A phenylalanine near the end of the target chain sits in the middle of this binding site. Around it lies a mostly helical surface of isoleucines and a tyrosine, edged with lysines and an arginine. The target is PTS mannose transporter subunit IIC from an unclassified Fusobacterium, possibly just one domain of it, and the binder is a 119-residue nanobody.

Target sequence: MGNQIWVAVLCHGNWGKELIEDIKKLFGLKNKFLVFPLLPNMSVEEYREEVEKVLKVAPQNTILISDLYGGTTSNTAIYLGIKYNLNAISGLSFSVILEIDKEEKVEKILEVLFLKQNKNVICVNLIEEFKKI

Starting nanobody: QVQLQESGGGLVQAGGSLRLSCAASGSISSFDIIGWYRQAPGKLRELVAAITNDGGTLYADSVKGRFTISRDNAKNTVYLQMNSLKAEDTAVYYCNALDFGGPDGYKYWGQGTQVTVSS

The predicted pose of the binder on its target:
């Protein structure tokens, strides 16, 4: 079957949605990008529930990406990454999305983003950082 | 105010087993993640295992298949069952509880319990 990766984008406000839409228009995207804006009126629990509704049916190769390190989006990514055994990263950017969409396997994405010096991206492996607290 | 108390450490021969307990003075169901970390002399503290309030688990690669984390909400206790112990498992083991309910969350640490594995 197809090996399309799902990418759950957790971001403060709506800018991540606009970012994904602009990348689609300019380059196209082959993987499935799902954006979850954290809005000012949402509690931590409400936000977690909204993301979880999608993750319950998401494939095991799903990746969570938050906009920044620390705060509700990254904490939600850590919690759900542990619960669903998914990889989670922080550092949403145009460059990170392009690097992710070049690949069809999560292991290669992690290799490109973290195990190889890559001047085009600055991001954090949230699960590995959780292991160091 | 929540307090965490570890117990169950001690001296054990390689290949043996121990069960660590982390008892909380309050309800453990209110924490998003409870975990066990360990620190050997001269080493950085590292995750051993973590469990979410809904039962999801995370294990360090070095302990997968040998250690099992579990929780008993009625007893407000989280357990770490450690089997097939090795000398490299010797460390102080700390219980940690996290509540992500604020921007920074609340982090609580126990005092630690010594595990020593002899050959």
């Amino acid at each position: 079957m197809g090996n399309q990766i799902w990418v759950a984008v957790l971001c403060h406000g709506n800018w991540g949605k606009e970012l994904i839409e602009d990348i689609k228009k300019l380059f196209g995207l082959k993987n499935k990008f799902l954006v979850f804006p954290l809005l000012p009126n949402m509690s931590v629990e409400e936000y977690r529930e909204e993301v979880e509704k999608v993750l319950k049916v998401a494939p095991q190769n799903t990746i969570l990406i938050s906009d920044l390190y620390g705060g509700t989006t990254s904490n939600t990514a850590i919690y759900l990454g542990i619960k669903y055994n998914l990889n989670a990263i922080s550092g949403l950017s145009f460059s990170v999305i392009l690097e992710i969409d070049k690949e069809e396997k999560v292991e290669k994405i992690l290799e490109v983003l973290f195990l190889k010096q890559n001047k085009n991206v600055i991001c954090v492996n949230l699960i590995e950082e959780f292991k160091k607290i | 105010q929540v307090q965490l108390q570890e117990s169950g450490g001690g001296l054990v021969q390689a290949g043996g087993s121990l069960r660590l307990s982390c008892a909380a003075s309050g309800s453990i169901s209110s924490f998003d993640i409870i975990g066990w970390y360990r620190q050997a002399p001269g080493k950085l503290r590292e995750l051993v295992a973590a469990i979410t309030n809904d039962g999801g688990t995370l294990y360090a690669d070095s302990v997968k298949g040998r250690f099992t984390i579990s929780r008993d909400n009625a007893k407000n206790t989280v357990y770490l069952q450690m089997n097939s112990l090795k000398a490299e498992d010797t460390a102080v083991y700390y219980c940690n509880a996290l509540d992500f309910g604020g921007p920074d969350g609340y982090k609580y640490w126990g005092q630690g319990t010594q595990v020593t594995v002899s050959s």

All the structures and binding outcomes here are computed, and none has been measured. Residues are numbered sequentially along each chain, without an antibody numbering scheme.

That phenylalanine is Phe130, and in the starting model the binder surrounds it with Ile33, Leu47, Ala50, Leu58 and Leu98. Nearby, target Tyr79 meets all three binding loops (CDR1, CDR2 and CDR3), while target Ile133 rests largely against the nanobody's framework. Each step mutates the working design, meaning the best one so far.

## Step 1: Positions 56, 58 and 100

If the binder takes on p.Gly56Pro + p.Leu58Ser + p.Phe100Thr, its engagement with the target is predicted to be severely impaired. Beforehand, binder Leu58 lies against target Ile82, Ile127, Phe130 and Lys131, binder Phe100 covers target Asn75 and Tyr79, and Gly56 only grazes the surface.

The variant has no reliable modelled pose, so its new contacts are unknown. Losing two hydrophobic side chains could be responsible, as could a proline constraining CDR2, but the effects can't be separated. The starting sequence remains the working design.

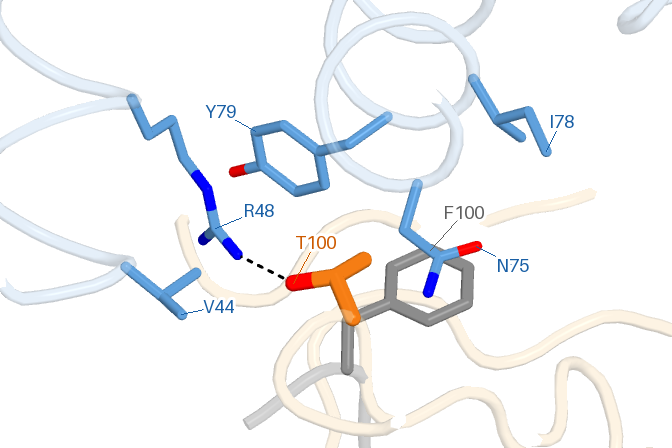
Close-up of p.Phe100Thr, with the old side chain in gray, the new one in orange, and target Val44, Arg48, Asn75, Ile78 and Tyr79 in blue. Each close-up shows one of several predicted models, with close polar atoms joined by dashes; a bond that most other predictions lack is treated as absent in the text.

## Step 2: Serine at 106

I'd call p.Tyr106Ser a predicted winner for binding the target. Neither tyrosine nor serine makes steady contact from this CDR3 position, and the only change elsewhere is that binder Leu58 loses touch with target Ile127. The contacts don't explain the gain. Ser106 joins the working design.

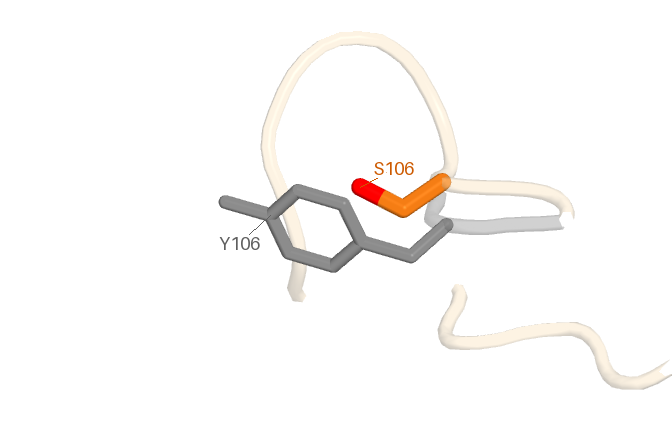
Close-up of p.Tyr106Ser, with no target residue near enough to draw.

## Step 3: Glycine at 54

The p.Asp54Gly variant, modelled with the target, seems about as good a binder. In CDR2, Asp54 hydrogen-bonds to target Tyr79 and forms a salt bridge with Lys83, but it also sits near the target's negatively charged Glu52. Glycine merely brushes Tyr79 and Lys83, so relief from repulsion may offset the lost bonds. The mutation is not kept.

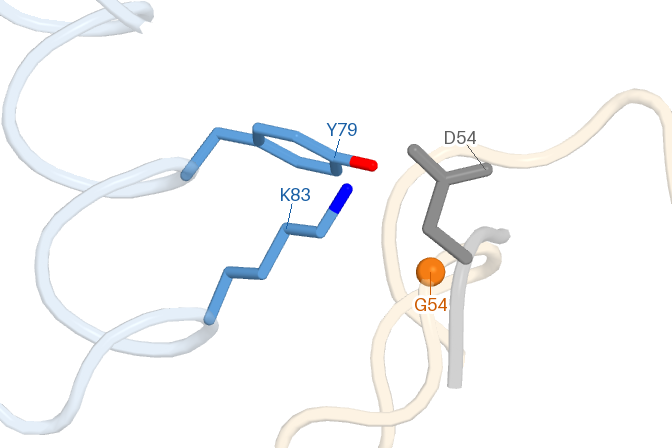
Close-up of p.Asp54Gly beside target Tyr79 and Lys83.

## Step 4: Threonine at 54

In this binder, p.Asp54Thr does not appreciably alter predicted binding. Threonine hydrogen-bonds to target Tyr79 and Lys83, shedding both the salt bridge and the like-charge pairing. As with glycine, binder Leu58 regains target Ile127 while binder Leu47 slips off target Phe130. The position appears tolerant, and the working design stays as it is.

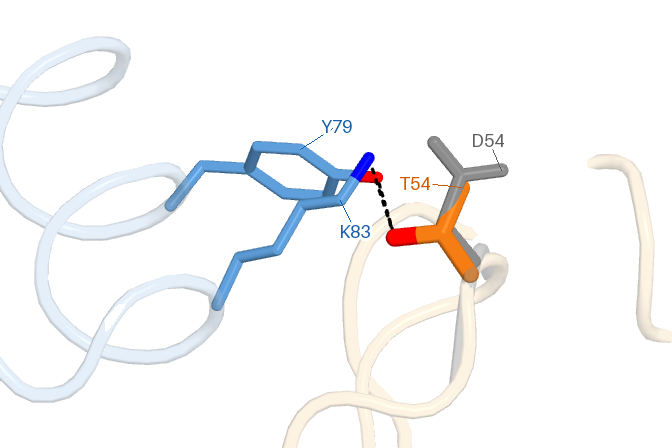
Close-up of p.Asp54Thr beside target Tyr79 and Lys83.

## Step 5: Serine at 53

Going by the prediction, p.Asn53Ser probably leaves the nanobody binding about as tightly. Asn53 in CDR2 both hydrogen-bonds to target Tyr79 and rests against it. The smaller serine keeps only the bond, which seems to suffice here. The working design retains asparagine.

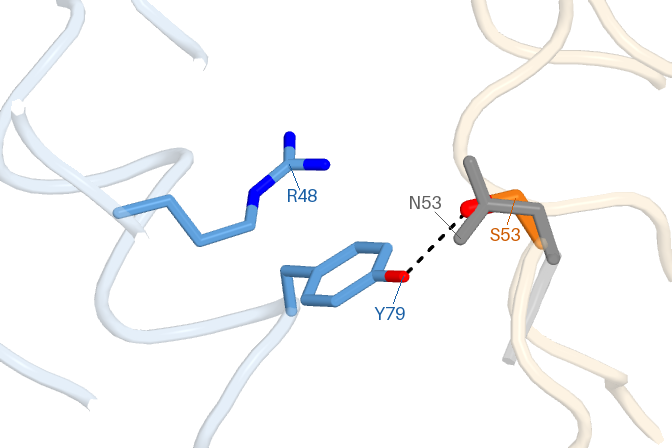
Close-up of p.Asn53Ser near target Arg48 and Tyr79.

## Step 6: Glutamate at 98

If the binder takes on p.Leu98Glu, its modelled engagement is greatly impaired. Leu98 in CDR3 nestles against target Phe130 and Ile133, whereas glutamate hardly reaches either, and binder Leu47 also loses Phe130. A carboxylate is costly to pull out of water, and these hydrophobic neighbours presumably offer nothing in return. Leucine stays.

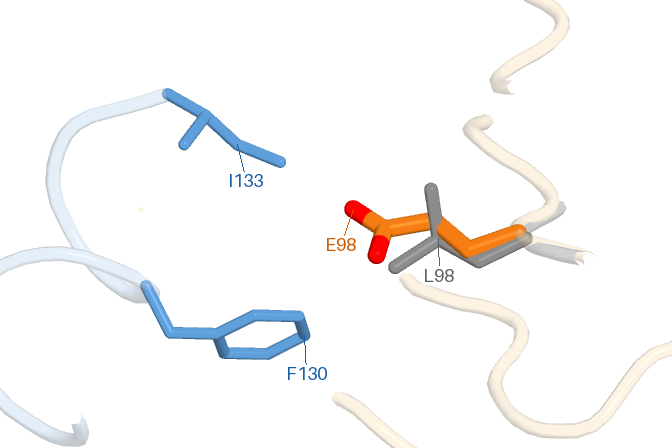
Close-up of p.Leu98Glu with target Phe130 and Ile133.

## Step 7: Serine at 100

I'd call p.Phe100Ser a loser for predicted binding. Serine preserves this CDR3 position's contact with target Asn75 and adds a hydrogen bond to Arg48. Elsewhere, binder Ile33 picks up target Ile82, but binder Leu98 loses target Phe130. The new contacts apparently can't repay the loss of a broad ring and the loosening around Phe130, and Phe100 remains.

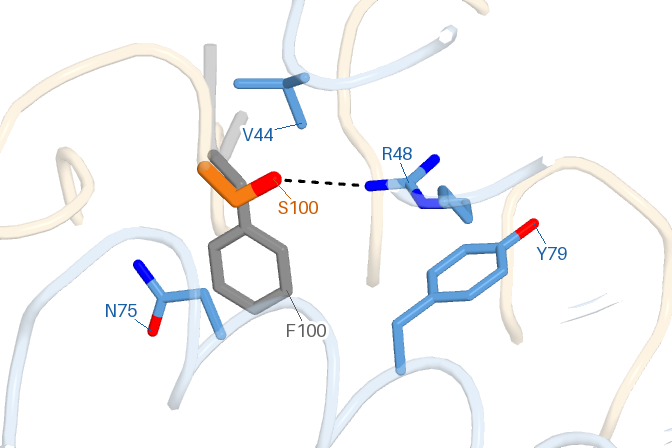
Close-up of p.Phe100Ser among target Val44, Arg48, Asn75 and Tyr79.

## Step 8: Positions 54, 98 and 104

The p.Asp54Gly + p.Leu98Trp + p.Asp104Gly variant, modelled in the complex, is seemingly a stronger binder. Trp98 keeps leucine's contacts with target Phe130 and Ile133 and extends to Ile78. Gly54 hydrogen-bonds to target Tyr79 through the backbone, and Gly104 skims target Gly70 and Asn75, where aspartate made no steady contact. Binder Lys107 also settles against Ile133.

Tryptophan filling more of the hydrophobic patch is an attractive explanation, especially as p.Asp54Gly alone is neutral, but no variant isolates it. All three mutations enter the working design.

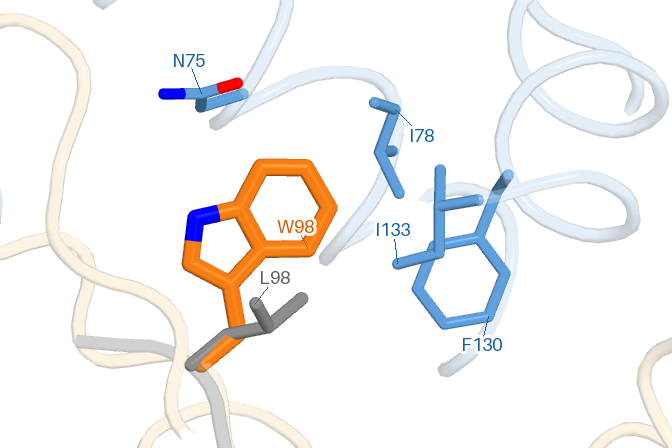
Close-up of p.Leu98Trp with target Asn75, Ile78, Phe130 and Ile133.

## Step 9: Tyrosine at 33

In this binder, p.Ile33Tyr sharply reduces computed binding. Ile33 in CDR1 now touches both target Tyr79 and Phe130, while tyrosine holds only Phe130. Binder Leu47, Phe100 and Lys107 also lose target Phe130, Tyr79 and Ile133, respectively. Such scattered losses suggest that the ring is too bulky and shifts the whole interface. Ile33 is retained.

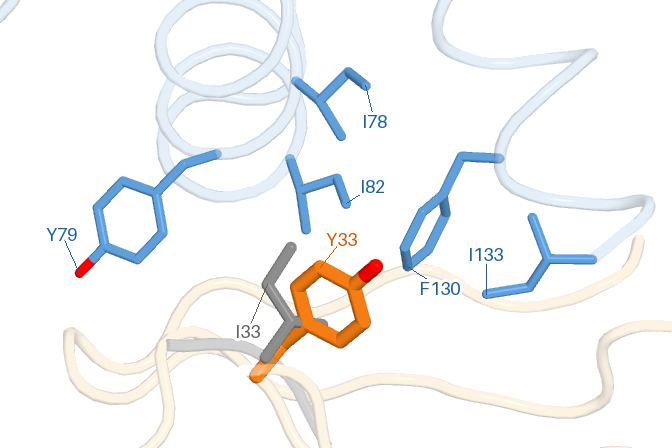
Close-up of p.Ile33Tyr among target Ile78, Tyr79, Ile82, Phe130 and Ile133.

## Step 10: Threonine at 53

With p.Asn53Thr, the nanobody is expected to bind less tightly. Threonine keeps the hydrogen bond to target Tyr79 but gives up asparagine's packing. Serine does the same without penalty in step 5, so the difference may lie in threonine's branched shape, or in the neighbouring residue now being glycine. The mutation is dropped.

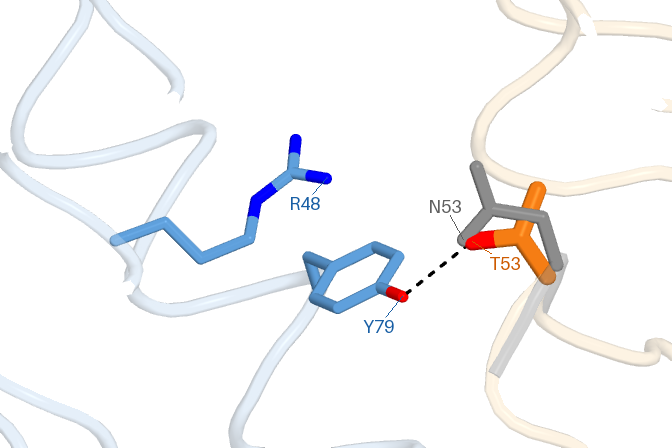
Close-up of p.Asn53Thr near target Arg48 and Tyr79.

## Step 11: Aspartate at 53

If the binder takes on p.Asn53Asp, its engagement is predicted to suffer. Aspartate has nearly the same shape and keeps both the bond and the packing with target Tyr79, yet binder Leu47 and Lys107 lose target Phe130 and Ile133, respectively. Partly burying a charge may be the cost. Asparagine stays.

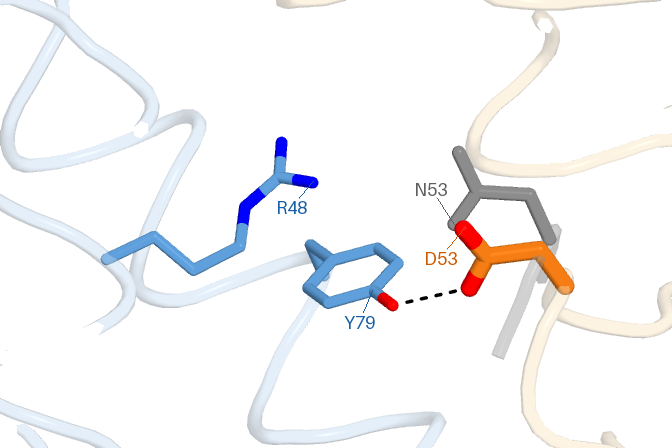
Close-up of p.Asn53Asp near target Arg48 and Tyr79.

## Step 12: Valine at 58

I'd call p.Leu58Val a predicted loser. Leu58 in CDR2 spans target Ile82, Phe130 and Lys131, whereas valine reaches only Ile82. A new contact between binder Thr52 and target Lys83 doesn't make up the difference. Valine is hydrophobic too, so length seems to matter, and the working design keeps leucine.

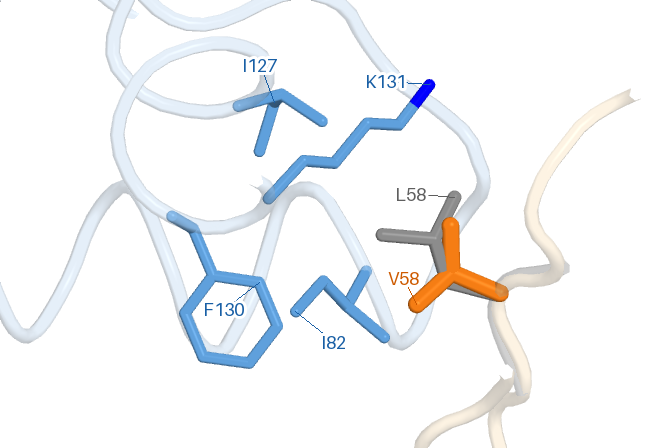
Close-up of p.Leu58Val with target Ile82, Ile127, Phe130 and Lys131.

## Step 13: Positions 50, 53 and 57

The p.Ala50Met + p.Asn53Leu + p.Thr57Ile variant, as modelled, seems a far weaker binder. In the working design, Ala50 sits against target Phe130, Asn53 bonds to target Tyr79, and Thr57 just brushes target Ile82. The variant can't be placed on the target with confidence. Methionine might crowd Phe130, and leucine's side chain can't hydrogen-bond, but no single mutation can be blamed. None is carried forward.

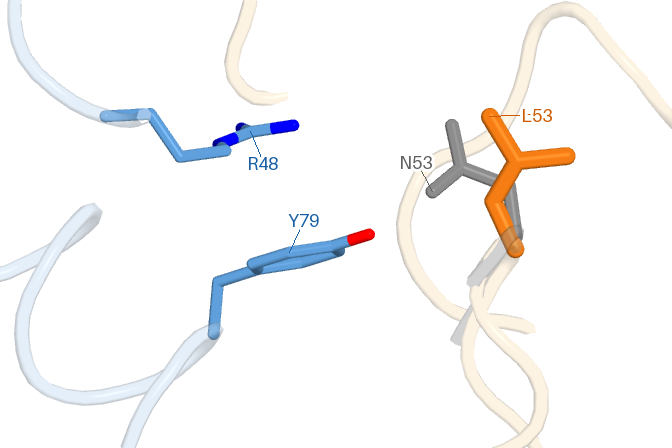
Close-up of p.Asn53Leu near target Arg48 and Tyr79.

## Step 14: Isoleucine at 53

In this binder, p.Asn53Ile reduces predicted binding. Isoleucine still leans on target Tyr79 but lacks asparagine's hydrogen bond to it, which suggests that hydrophobic contact alone is a poor substitute here. The working design is unchanged.

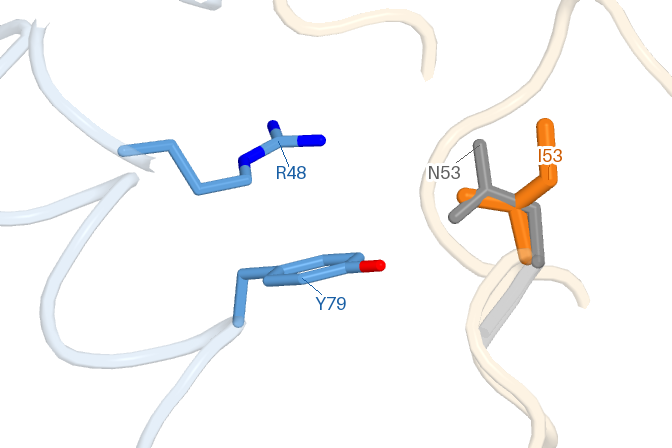
Close-up of p.Asn53Ile near target Arg48 and Tyr79.

## Step 15: Positions 52, 53 and 98

Probably, p.Thr52Val + p.Asn53Met + p.Trp98Tyr leaves the nanobody binding less tightly, according to the model. Val52 matches threonine's contacts with target Tyr79 and Ile82, but Met53 scarcely meets Tyr79. Tyr98 holds target Phe130 and Ile133 while falling short of Ile78.

Binder Gly54 gains a backbone hydrogen bond to target Lys83, yet binder Arg45, Leu47 and Phe100 lose their respective links to Ile133, Phe130 and Tyr79. The damage may be shared among the mutations, and all three are discarded.

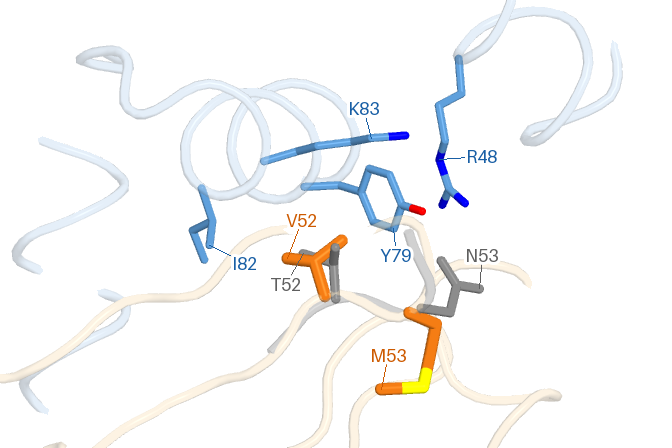
Close-up of p.Thr52Val + p.Asn53Met with target Arg48, Tyr79, Ile82 and Lys83.

## Step 16: Threonine at 58

If the binder takes on p.Leu58Thr, its engagement is expected to be badly impaired. Like valine, threonine keeps target Ile82 and loses Phe130 and Lys131. The two have similar shapes, so the larger penalty plausibly comes from putting a hydroxyl against a hydrophobic surface. Leu58 stays.

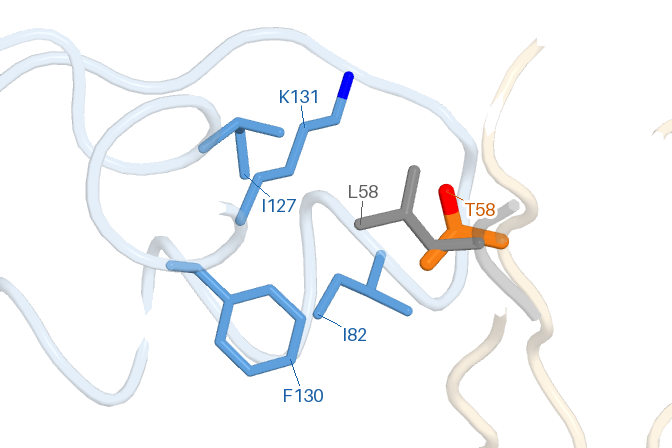
Close-up of p.Leu58Thr with target Ile82, Ile127, Phe130 and Lys131.

## Step 17: Phenylalanine at 96

I'd call p.Asn96Phe a winner for modelled binding. At the base of CDR3, Asn96 only grazes target Ile133, while phenylalanine presses against both Ile133 and Phe130. Binder Trp98 also gains target Asn75, and binder Phe100 gains target Val44. The ring appears to fill spare room beside the hydrophobic patch and may help seat the rest of the loop. Phe96 joins the working design.

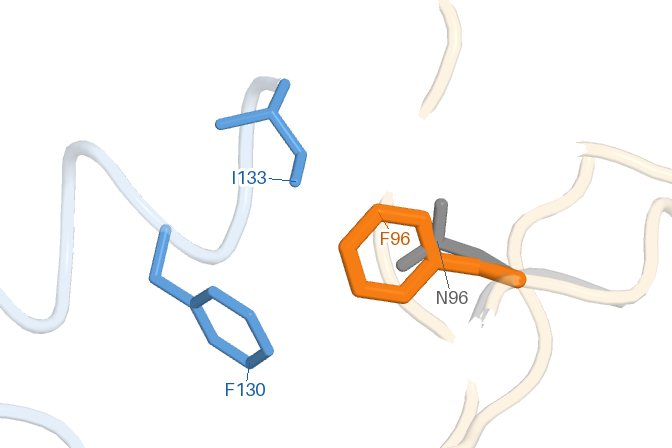
Close-up of p.Asn96Phe with target Phe130 and Ile133.

## The resulting design and what the target favors

The best design carries p.Asp54Gly + p.Asn96Phe + p.Leu98Trp + p.Asp104Gly + p.Tyr106Ser. It is predicted to bind far better than the start, with a confidently modelled interface.

Final sequence: QVQLQESGGGLVQAGGSLRLSCAASGSISSFDIIGWYRQAPGKLRELVAAITNGGGTLYADSVKGRFTISRDNAKNTVYLQMNSLKAEDTAVYYCFAWDFGGPGGSKYWGQGTQVTVSS

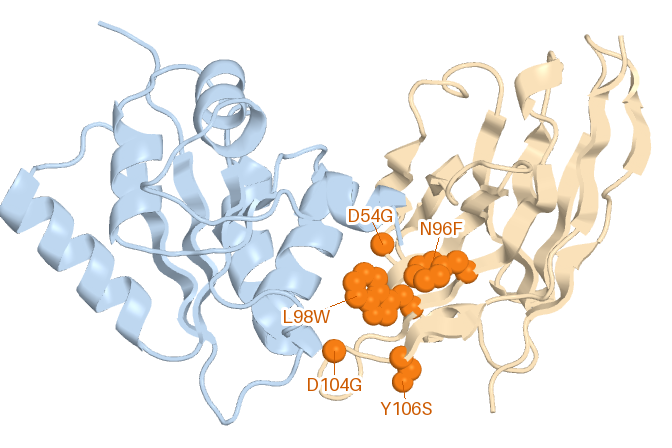
The whole final complex, with the target in pale blue, the binder in pale orange, and side chains that differ from the start as orange spheres.

Above all, the predictions favor close hydrophobic cover for target Phe130 and Ile133. On the binder, that means phenylalanine at 96, a large nonpolar side chain such as tryptophan at 98, and leucine's reach at 58. Ile33 and Ala50 complete the pocket, supported by framework residues Tyr37, Arg45, Leu47 and Trp109, which these steps never vary.

Around target Tyr79, the predictions favor an aromatic ring at binder position 100 and a small, neutral hydrogen-bonding residue at 53, with asparagine the safest choice. Binder Asp32 supplies a salt bridge to target Arg48, whereas the one from position 54 appears dispensable.

The changes to avoid are negative charge at 98, shorter or polar side chains at 58, serine in place of the ring at 100, and acidic, hydrophobic or beta-branched replacements at 53. Added bulk seems to depend on the room available: the predictions reward a ring at 96, where the original side chain hardly reaches the target, and heavily penalize one at 33, where isoleucine already fits.